User: The target is a bacterial acyltransferase, possibly just one domain: MCWQPITSKGDIVIEDDVWLGVGAIVLDGVTIGRGAVIGAGAVVTESIPAYAIAVGAPARVVGHRRQQIER

The starting binder is this nanobody: QVQLVESGGGSVQAGGSLRLSCAASGSTSGIVAMAWFRQAPGKGREGVAVILDDGSTKDAVKGRFTISQDNAKNTLYLQMNSLKPEDTAMYYCAAEVLRRDGDDDKYHTLIQYWGQGTQVTVSS

Modelled complex:
């Protein structure tokens, strides 16, 4: 179960099928694309592309998931 | 596969200290983060501290708990000082592993592994 610290202090957009690691922080104005994975403790300061895997503080893309085409 | 085994939990009076250990074994290459979590009865699981593969740390219990790991990065520690009754919880070690998905470098999966937990009980 991921923890999403979404607030109304500006636009944070988290698209479908996003995984947020425990302790992840997402700054205002960031979009996290469909299917992205955010590692534990990551601090997301810039938008993350769809299906990207981002880790670290500040978060950086280190890999990509296969896109989910089964619906 | 990664196996995680916690130890060092127990009962302690308020104001005391404990040091938790987490031994990681198996295929530990590819670990990108390790963390301690806790879950008190009737509450959700919450992150306590995270250490990233570059050695940087992030904690939620400022000034009282310190996450660290050994030079081989196979053992994770949580030093808990100035313990309070509200720190009573089951403490879990977790590791996140970046693994290739398939035969090439193009695709990956981030997988979480969890230990069984160690109980910490702080009496007033």

How does it sit?

Model: All structures and outcomes here come from computation, with nothing measured in an assay. Numbering is sequential along each chain, with no antibody scheme.

The nanobody's CDR3 loop makes most of the contact. Its Leu98 and Leu110 cover a hydrophobic patch of target Val37, Ile53 and Val62, while Asp101, Tyr107 and His108 follow the target from Gly63 to Arg66. Binder Glu96, framework Phe37, and Val50 and Leu52 in CDR2 meet the target's glycine-rich loops.

User: Take this as the current lead, and edit Glu96 to Asn, Gly102 to Glu and Leu110 to Val. Glu96 hydrogen-bonds to the target's Ala40 backbone, Gly102 grazes Arg66, and Leu110 rests on Val37 and Ile53. How does binding change?

Model: Predicted binding erodes sharply, and no reliable pose emerges. Asn and Val are shorter than the residues they replace and may fall short of their partners. The edits are dropped.

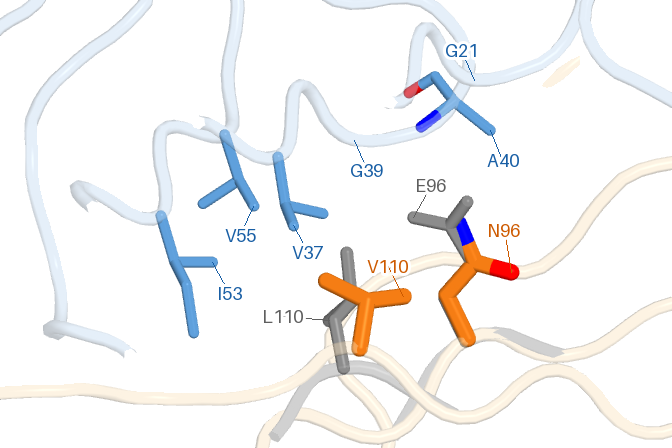
Leu110 to Val and Glu96 to Asn overlaid on the earlier pose near target Val37, Ala40 and Ile53, with old side chains gray, new ones orange and target residues blue. These views use one predicted model apiece and draw its polar contacts as dashes; only those that persist from model to model count as bonds in the text.

User: Next are Leu98 to Phe, Asp101 to Glu, His108 to Tyr and Thr109 to Leu. On the target, Leu98 covers Ile53 and Val62, Asp101 forms a salt bridge with Arg66, His108 pairs backbones with His64, and Thr109 brushes Ile53. Is binding more or less avid?

Model: Far less avid, by prediction, with no trustworthy placement. Phe may be too bulky for the patch, though any of the four could be responsible.

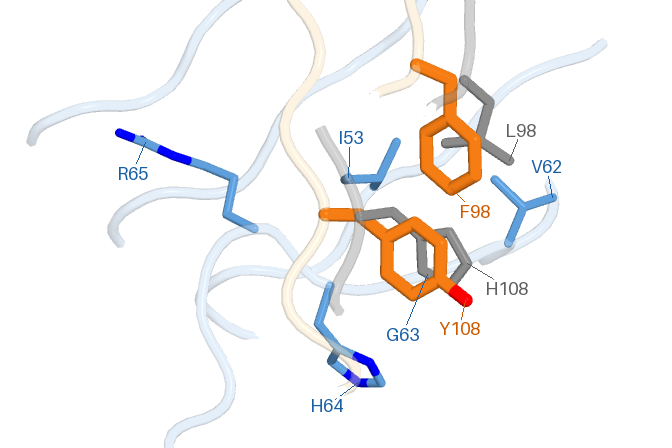
His108 to Tyr and Leu98 to Phe near target Ile53, Val62 and His64.

User: Try Ala33 to Asn, Val50 to Tyr, Asp101 to Asn and Gly102 to Val. Ala33 skims target Ala40, Val50 lies against Gly41, and the other two meet Arg66. Does affinity stay intact?

Model: No, predicted affinity drops steeply and the pose is uncertain. Asn101 lacks the charge for a salt bridge, and Tyr50 may crowd a loop where glycine lets the binder approach closely.

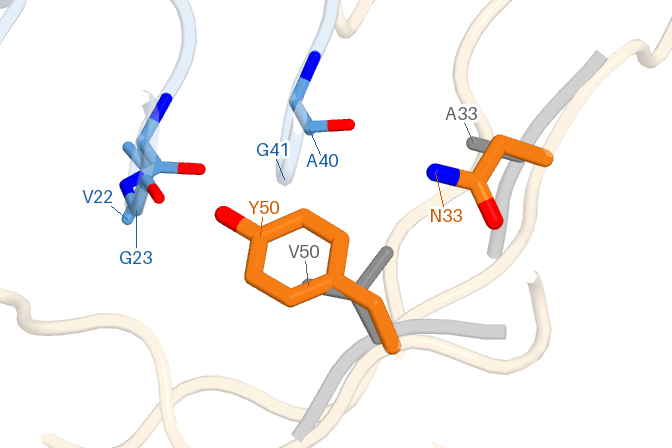
Val50 to Tyr and Ala33 to Asn overlaid on the earlier pose near target Ala40 and Gly41.

User: Consider Lys58 to Tyr, Tyr107 to Ile and Gln112 to Val. Lys58 lightly touches target Ile25 and Gly41 to Val43, Tyr107 lies against Arg65 and Arg66, and Gln112 grazes Trp19. Does this reduce affinity?

Model: Yes, modelled affinity seems to fall a long way, leaving no dependable pose. An aromatic ring offers arginines a flat face that Ile cannot, which may contribute.

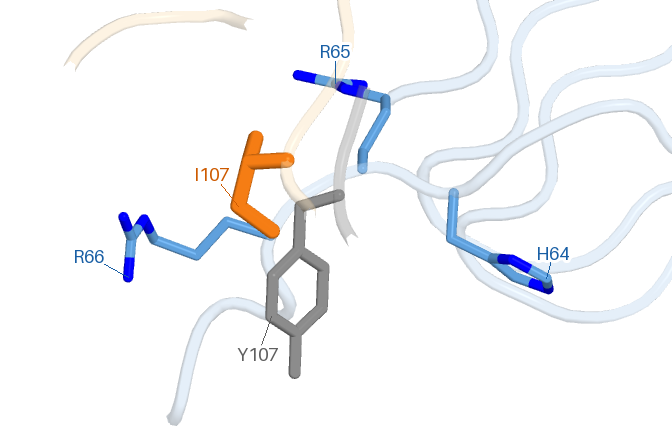
Tyr107 to Ile beside target Arg65 and Arg66.

User: How would binding shift with Val50 to Phe, Glu96 to Trp and Leu98 to Ile? The originals meet target Gly41, the Gly39 and Ala40 pair, and the hydrophobic patch, respectively.

Model: It is expected to weaken greatly, with no settled placement. Two large rings may not fit against so close a loop.

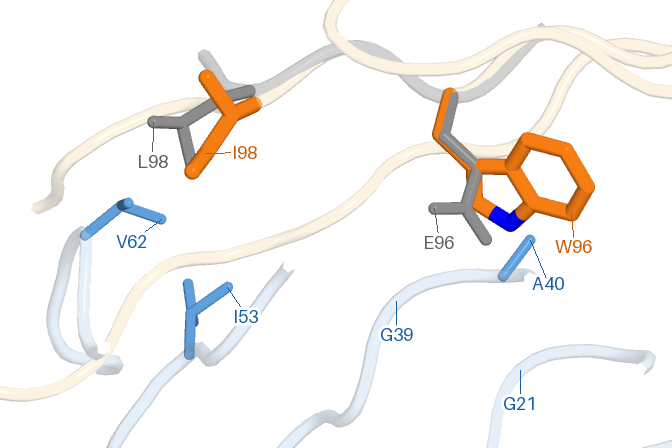
Glu96 to Trp and Leu98 to Ile overlaid on the earlier pose near target Ala40, Ile53 and Val62.

User: Explain the effect of Asp101 to Pro, Tyr107 to Ile, His108 to Phe and Leu110 to Ile. The first three line the target from Gly63 to Arg66, and Leu110 covers Val37 and Ile53.

Model: Computed binding erodes badly, and the pose is unresolved. Pro101 removes the charge and constrains the backbone just as the ring at 107 disappears, plausibly loosening the hold on Arg66.

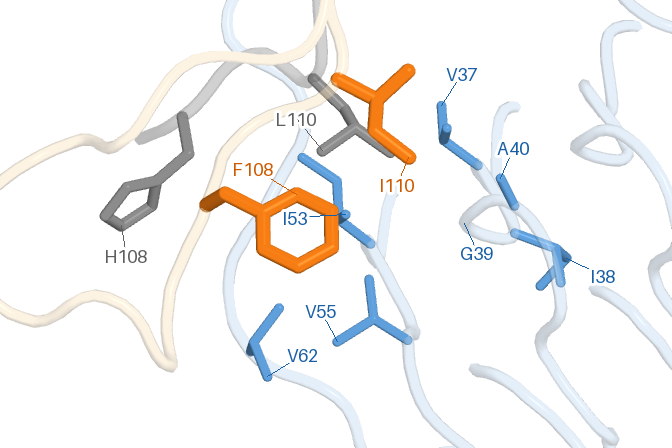
Leu110 to Ile and His108 to Phe near target Val37, Ile53 and Val62.

User: Now Lys106 to Tyr, Thr109 to Leu, Leu110 to Ile and Gln112 to Arg. Leu110 sits firmly on the patch, while the others only brush target His64, Ile53 and Trp19, respectively. More avid or less?

Model: Less avid in the prediction, though by a smaller margin than before, and without a reliable pose. Ile branches nearer the backbone than Leu and may fit the patch less well.

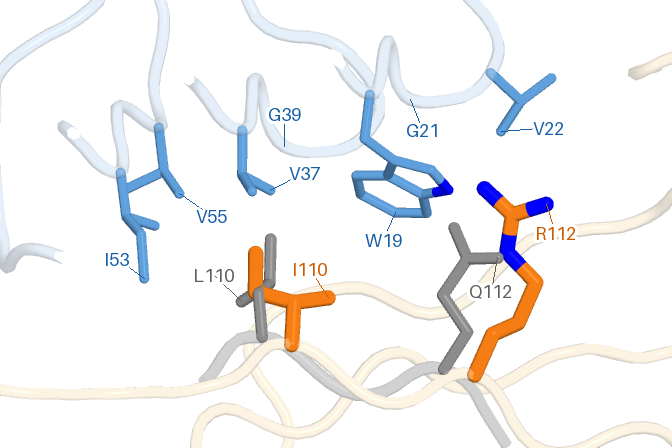
Leu110 to Ile and Gln112 to Arg near target Trp19, Val37 and Ile53.

User: Does affinity survive Asp101 to Glu, Gly102 to His and His108 to Ile? The first two meet target Arg66, and His108 lies on Gly63 and bonds to His64.

Model: No, predicted affinity falls heavily, with no credible placement. Glu keeps the charge but moves it outward, and replacing glycine may restrict the loop's shape.

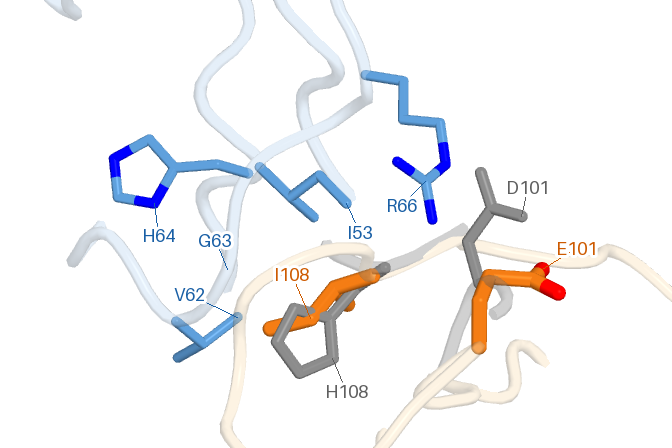
His108 to Ile and Asp101 to Glu overlaid on the earlier pose near target Gly63, His64 and Arg66.

User: Take Lys58 to Tyr, Tyr107 to Ile and Leu110 to Ile, at residues near target Ile25, the arginine pair and the patch, respectively. Is affinity reduced?

Model: Yes, computed affinity seems much lower, and the pose is undetermined. Each edit has appeared in an earlier losing step, but never alone, so the blame cannot be divided.

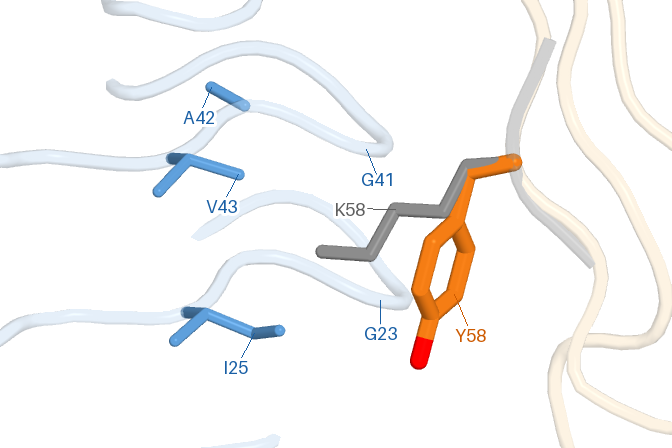
Lys58 to Tyr overlaid on the earlier pose near target Ile25, Gly41 and Val43.

User: At those same positions and contacts, how would Lys58 to Tyr, Tyr107 to Glu and Leu110 to Phe shift binding?

Model: It would likely weaken a great deal, as no convincing pose is predicted. Facing arginines does not make this acidic edit enough: the lost ring, or the extra bulk at 58 and 110, may outweigh any attraction.

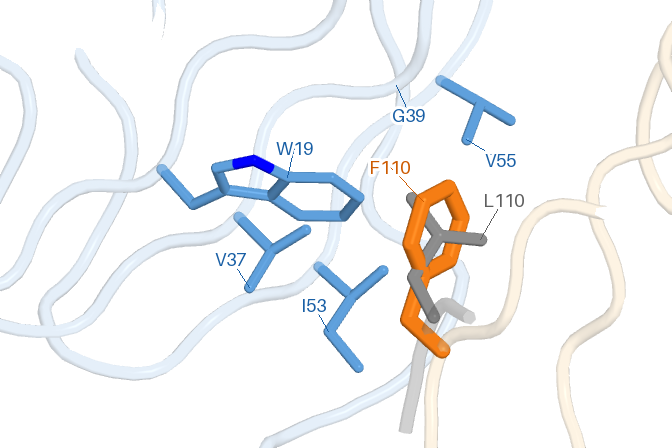
Leu110 to Phe near target Val37 and Ile53.

User: What about Leu52 to Phe, Glu96 to Pro, Leu98 to His and Tyr107 to Met? These residues touch target Gly56, Ala40, the patch and the arginines, respectively.

Model: Predicted binding erodes severely, with no clear placement. Pro cannot supply Glu's side-chain hydrogen bond, and His brings polarity to a greasy surface.

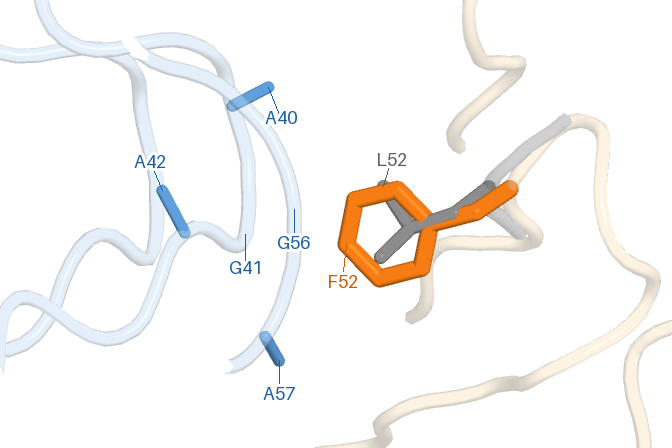
Leu52 to Phe overlaid on the earlier pose near target Gly41, Gly56 and Ala57.

User: Next come Val32 to Leu, Leu52 to Lys, Leu98 to Asn and Leu110 to Gly. Val32 grazes target Val55, Leu52 rests on Gly56, and the other leucines cover the patch. Is binding more or less avid?

Model: Much less avid, according to the model, and the pose is unreliable. Removing three leucines probably strips away much of the hydrophobic contact. The starting design remains the current lead.

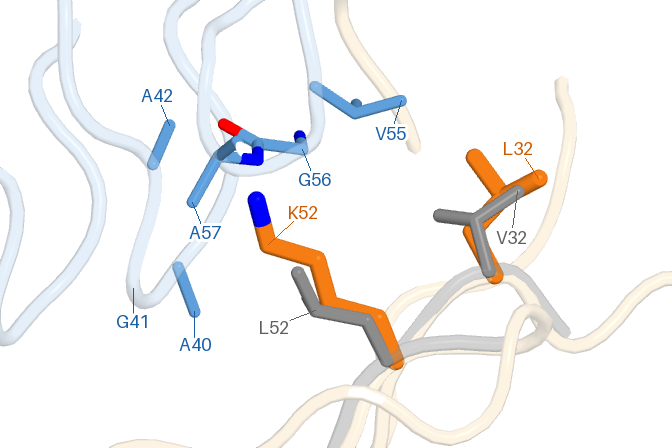
Leu52 to Lys and Val32 to Leu overlaid on the earlier pose near target Val55 and Gly56.

User: Try Arg99 to Val, His108 to Phe and Thr109 to Glu. Arg99 has no lasting contact, His108 meets target Gly63 and His64, and Thr109 brushes Ile53. Does affinity stay intact?

Model: Predicted affinity actually increases, and all three edits enter the current lead. Glu109 forms a salt bridge with target Arg65, Phe108 keeps the histidine's contacts, and Val99 stays clear. Binder Val50 also gains target Ala40, and Leu52 gains Gly41. The salt bridge is a plausible cause, though it is not isolated.

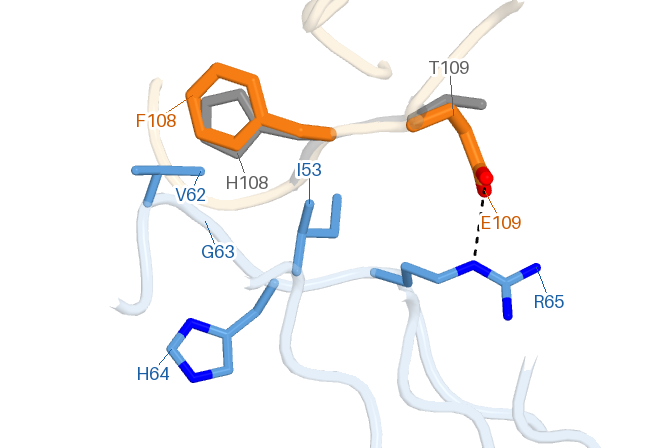
His108 to Phe and Thr109 to Glu near target Gly63, His64 and Arg65.

User: From there, take Lys58 to Tyr, Glu96 to Met, Tyr107 to Ile and Glu109 to Met. Lys58 now rests on target Gly41, Glu96 bonds to Ala40, Tyr107 meets both arginines, and Glu109 pairs with Arg65. Does affinity decrease?

Model: Yes, modelled affinity seems to drop sharply, without a dependable pose. Met is roughly as long as Glu but cannot replace its polar bonds. The current lead stands.

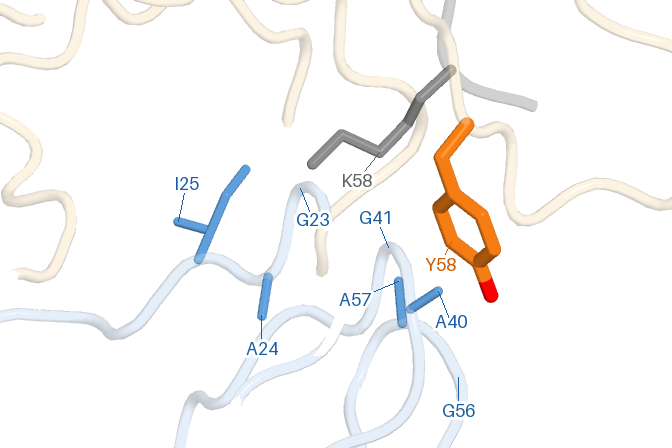
Lys58 to Tyr near target Gly23, Ile25 and Gly41.

User: How would binding shift with Gly30 to Ser, Asp53 to Thr, Ser56 to Thr and Ile111 to Val? Binder Asp53 grazes target Arg60, and the rest make no regular contact.

Model: It is predicted to strengthen, so all four carry forward. Thr56 brushes target Ala57, the other three have no steady partner, and binder Lys58 moves from target Gly41 to Gly23. These small changes do not clearly explain the gain.

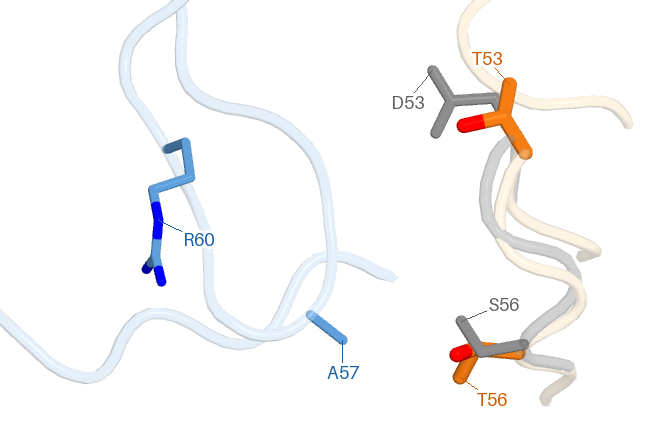
Asp53 to Thr and Ser56 to Thr near target Ala57 and Arg60.

User: Explain the effect of Val50 to Gly, Tyr107 to Met and Phe108 to Pro. Val50 touches target Val22, Ala40 and Gly41, Tyr107 the arginines, and Phe108 Gly63 and the His64 backbone.

Model: Expected binding erodes greatly, and no firm pose remains. Gly gives up the side-chain packing, and Pro lacks an amide hydrogen, which may disrupt the backbone pairing. None is kept.

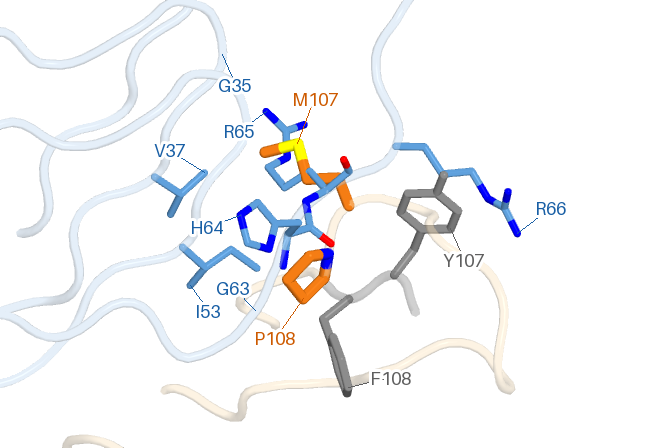
Tyr107 to Met and Phe108 to Pro overlaid on the earlier pose near target His64, Arg65 and Arg66.

User: Consider Leu98 to Pro, Phe108 to Tyr, Glu109 to Met and Gln112 to Val. The originals contact the target's patch, Gly63 and His64, Arg65, and Trp19, respectively. More avid or less?

Model: Far less avid, by prediction, so the current lead stays. Tyr108 preserves its contacts, but Pro98 only skims target Val62, Met109 trades the salt bridge for a graze of Ile53, and Val112 leaves Trp19. Binder Lys58 also loses a hydrogen bond to target Gly23. The lost packing and charge pairing are likely causes.

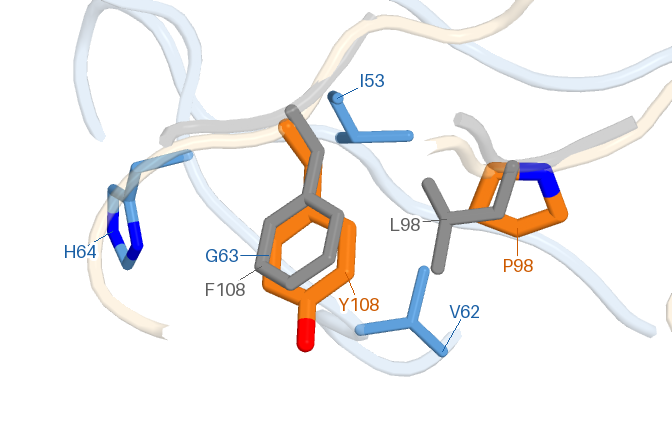
Phe108 to Tyr and Leu98 to Pro near target Ile53, Val62 and His64.

User: Does affinity hold with Leu52 to Ile, Thr56 to Gln and Asp101 to Glu? Leu52 covers target Gly41, Gly56 and Ala57, Thr56 brushes Ala57, and Asp101 bonds to Arg66.

Model: No, predicted affinity drops, and the edits are set aside. Ile52 retains only target Gly56, Gln56 grazes Ala57 and Arg60, and Glu101 hardly reaches Arg66. Binder Lys58 and Phe108 lose packing too, although Asp54 gains a salt bridge with target Arg60. Even conservative edits seem to upset the fit here.

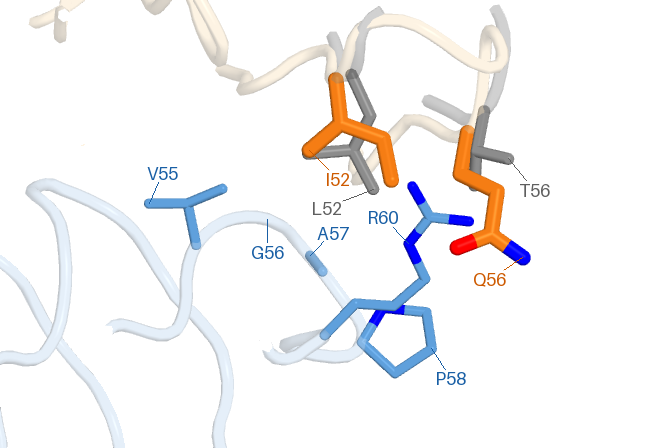
Leu52 to Ile and Thr56 to Gln near target Gly56, Ala57 and Arg60, with the old binder overlaid on the new pose.

User: Take Lys58 to Arg, Arg100 to Pro and Gln112 to Met. Lys58 bonds to target Gly23 and touches Ile25, Arg100 has no steady partner, and Gln112 rests on Trp19. Is affinity reduced?

Model: No, computed affinity seems to increase, and these edits join the current lead. Arg58 keeps only target Ile25, Pro100 and Met112 make no lasting contact, and binder Phe108 comes off target Gly63. The contacts do not explain the gain, though Pro100 might stiffen CDR3.

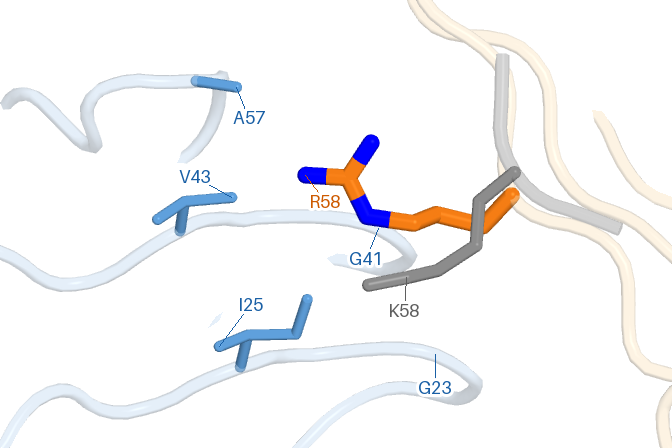
Lys58 to Arg near target Gly23, Ile25 and Gly41.

User: Which design is best overall, and what does this target want?

Model: That one is predicted to bind far better than the start, with moderate confidence in its interface: QVQLVESGGGSVQAGGSLRLSCAASGSTSSIVAMAWFRQAPGKGREGVAVILTDGTTRDAVKGRFTISQDNAKNTLYLQMNSLKPEDTAMYYCAAEVLVPDGDDDKYFELVMYWGQGTQVTVSS

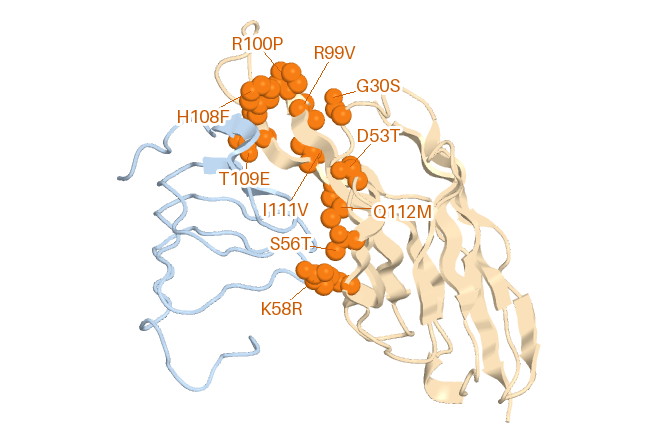
The final complex, with the target pale blue, the binder pale orange and side chains that differ from the start as orange spheres.

Because edits always come in groups, individual preferences are inferences. The predictions favor leucines at binder positions 98 and 110 over target Val37, Ile53 and Val62. Along the target's His64 to Arg66 stretch, they favor Asp101 and Glu109 for salt bridges, Tyr107 against the arginines, and a ring such as Phe108 that preserves the backbone pairing.

At the target's loops, they favor Glu96 bonding to the Ala40 backbone, with Val50, Leu52 and Phe37 supplying close hydrophobic contact and Arg58 resting on Ile25. They disfavor large rings at 50, 52, 58 and 96, prolines at contact positions, any change in Asp101's length or charge, and replacing the interface leucines, even with isoleucine.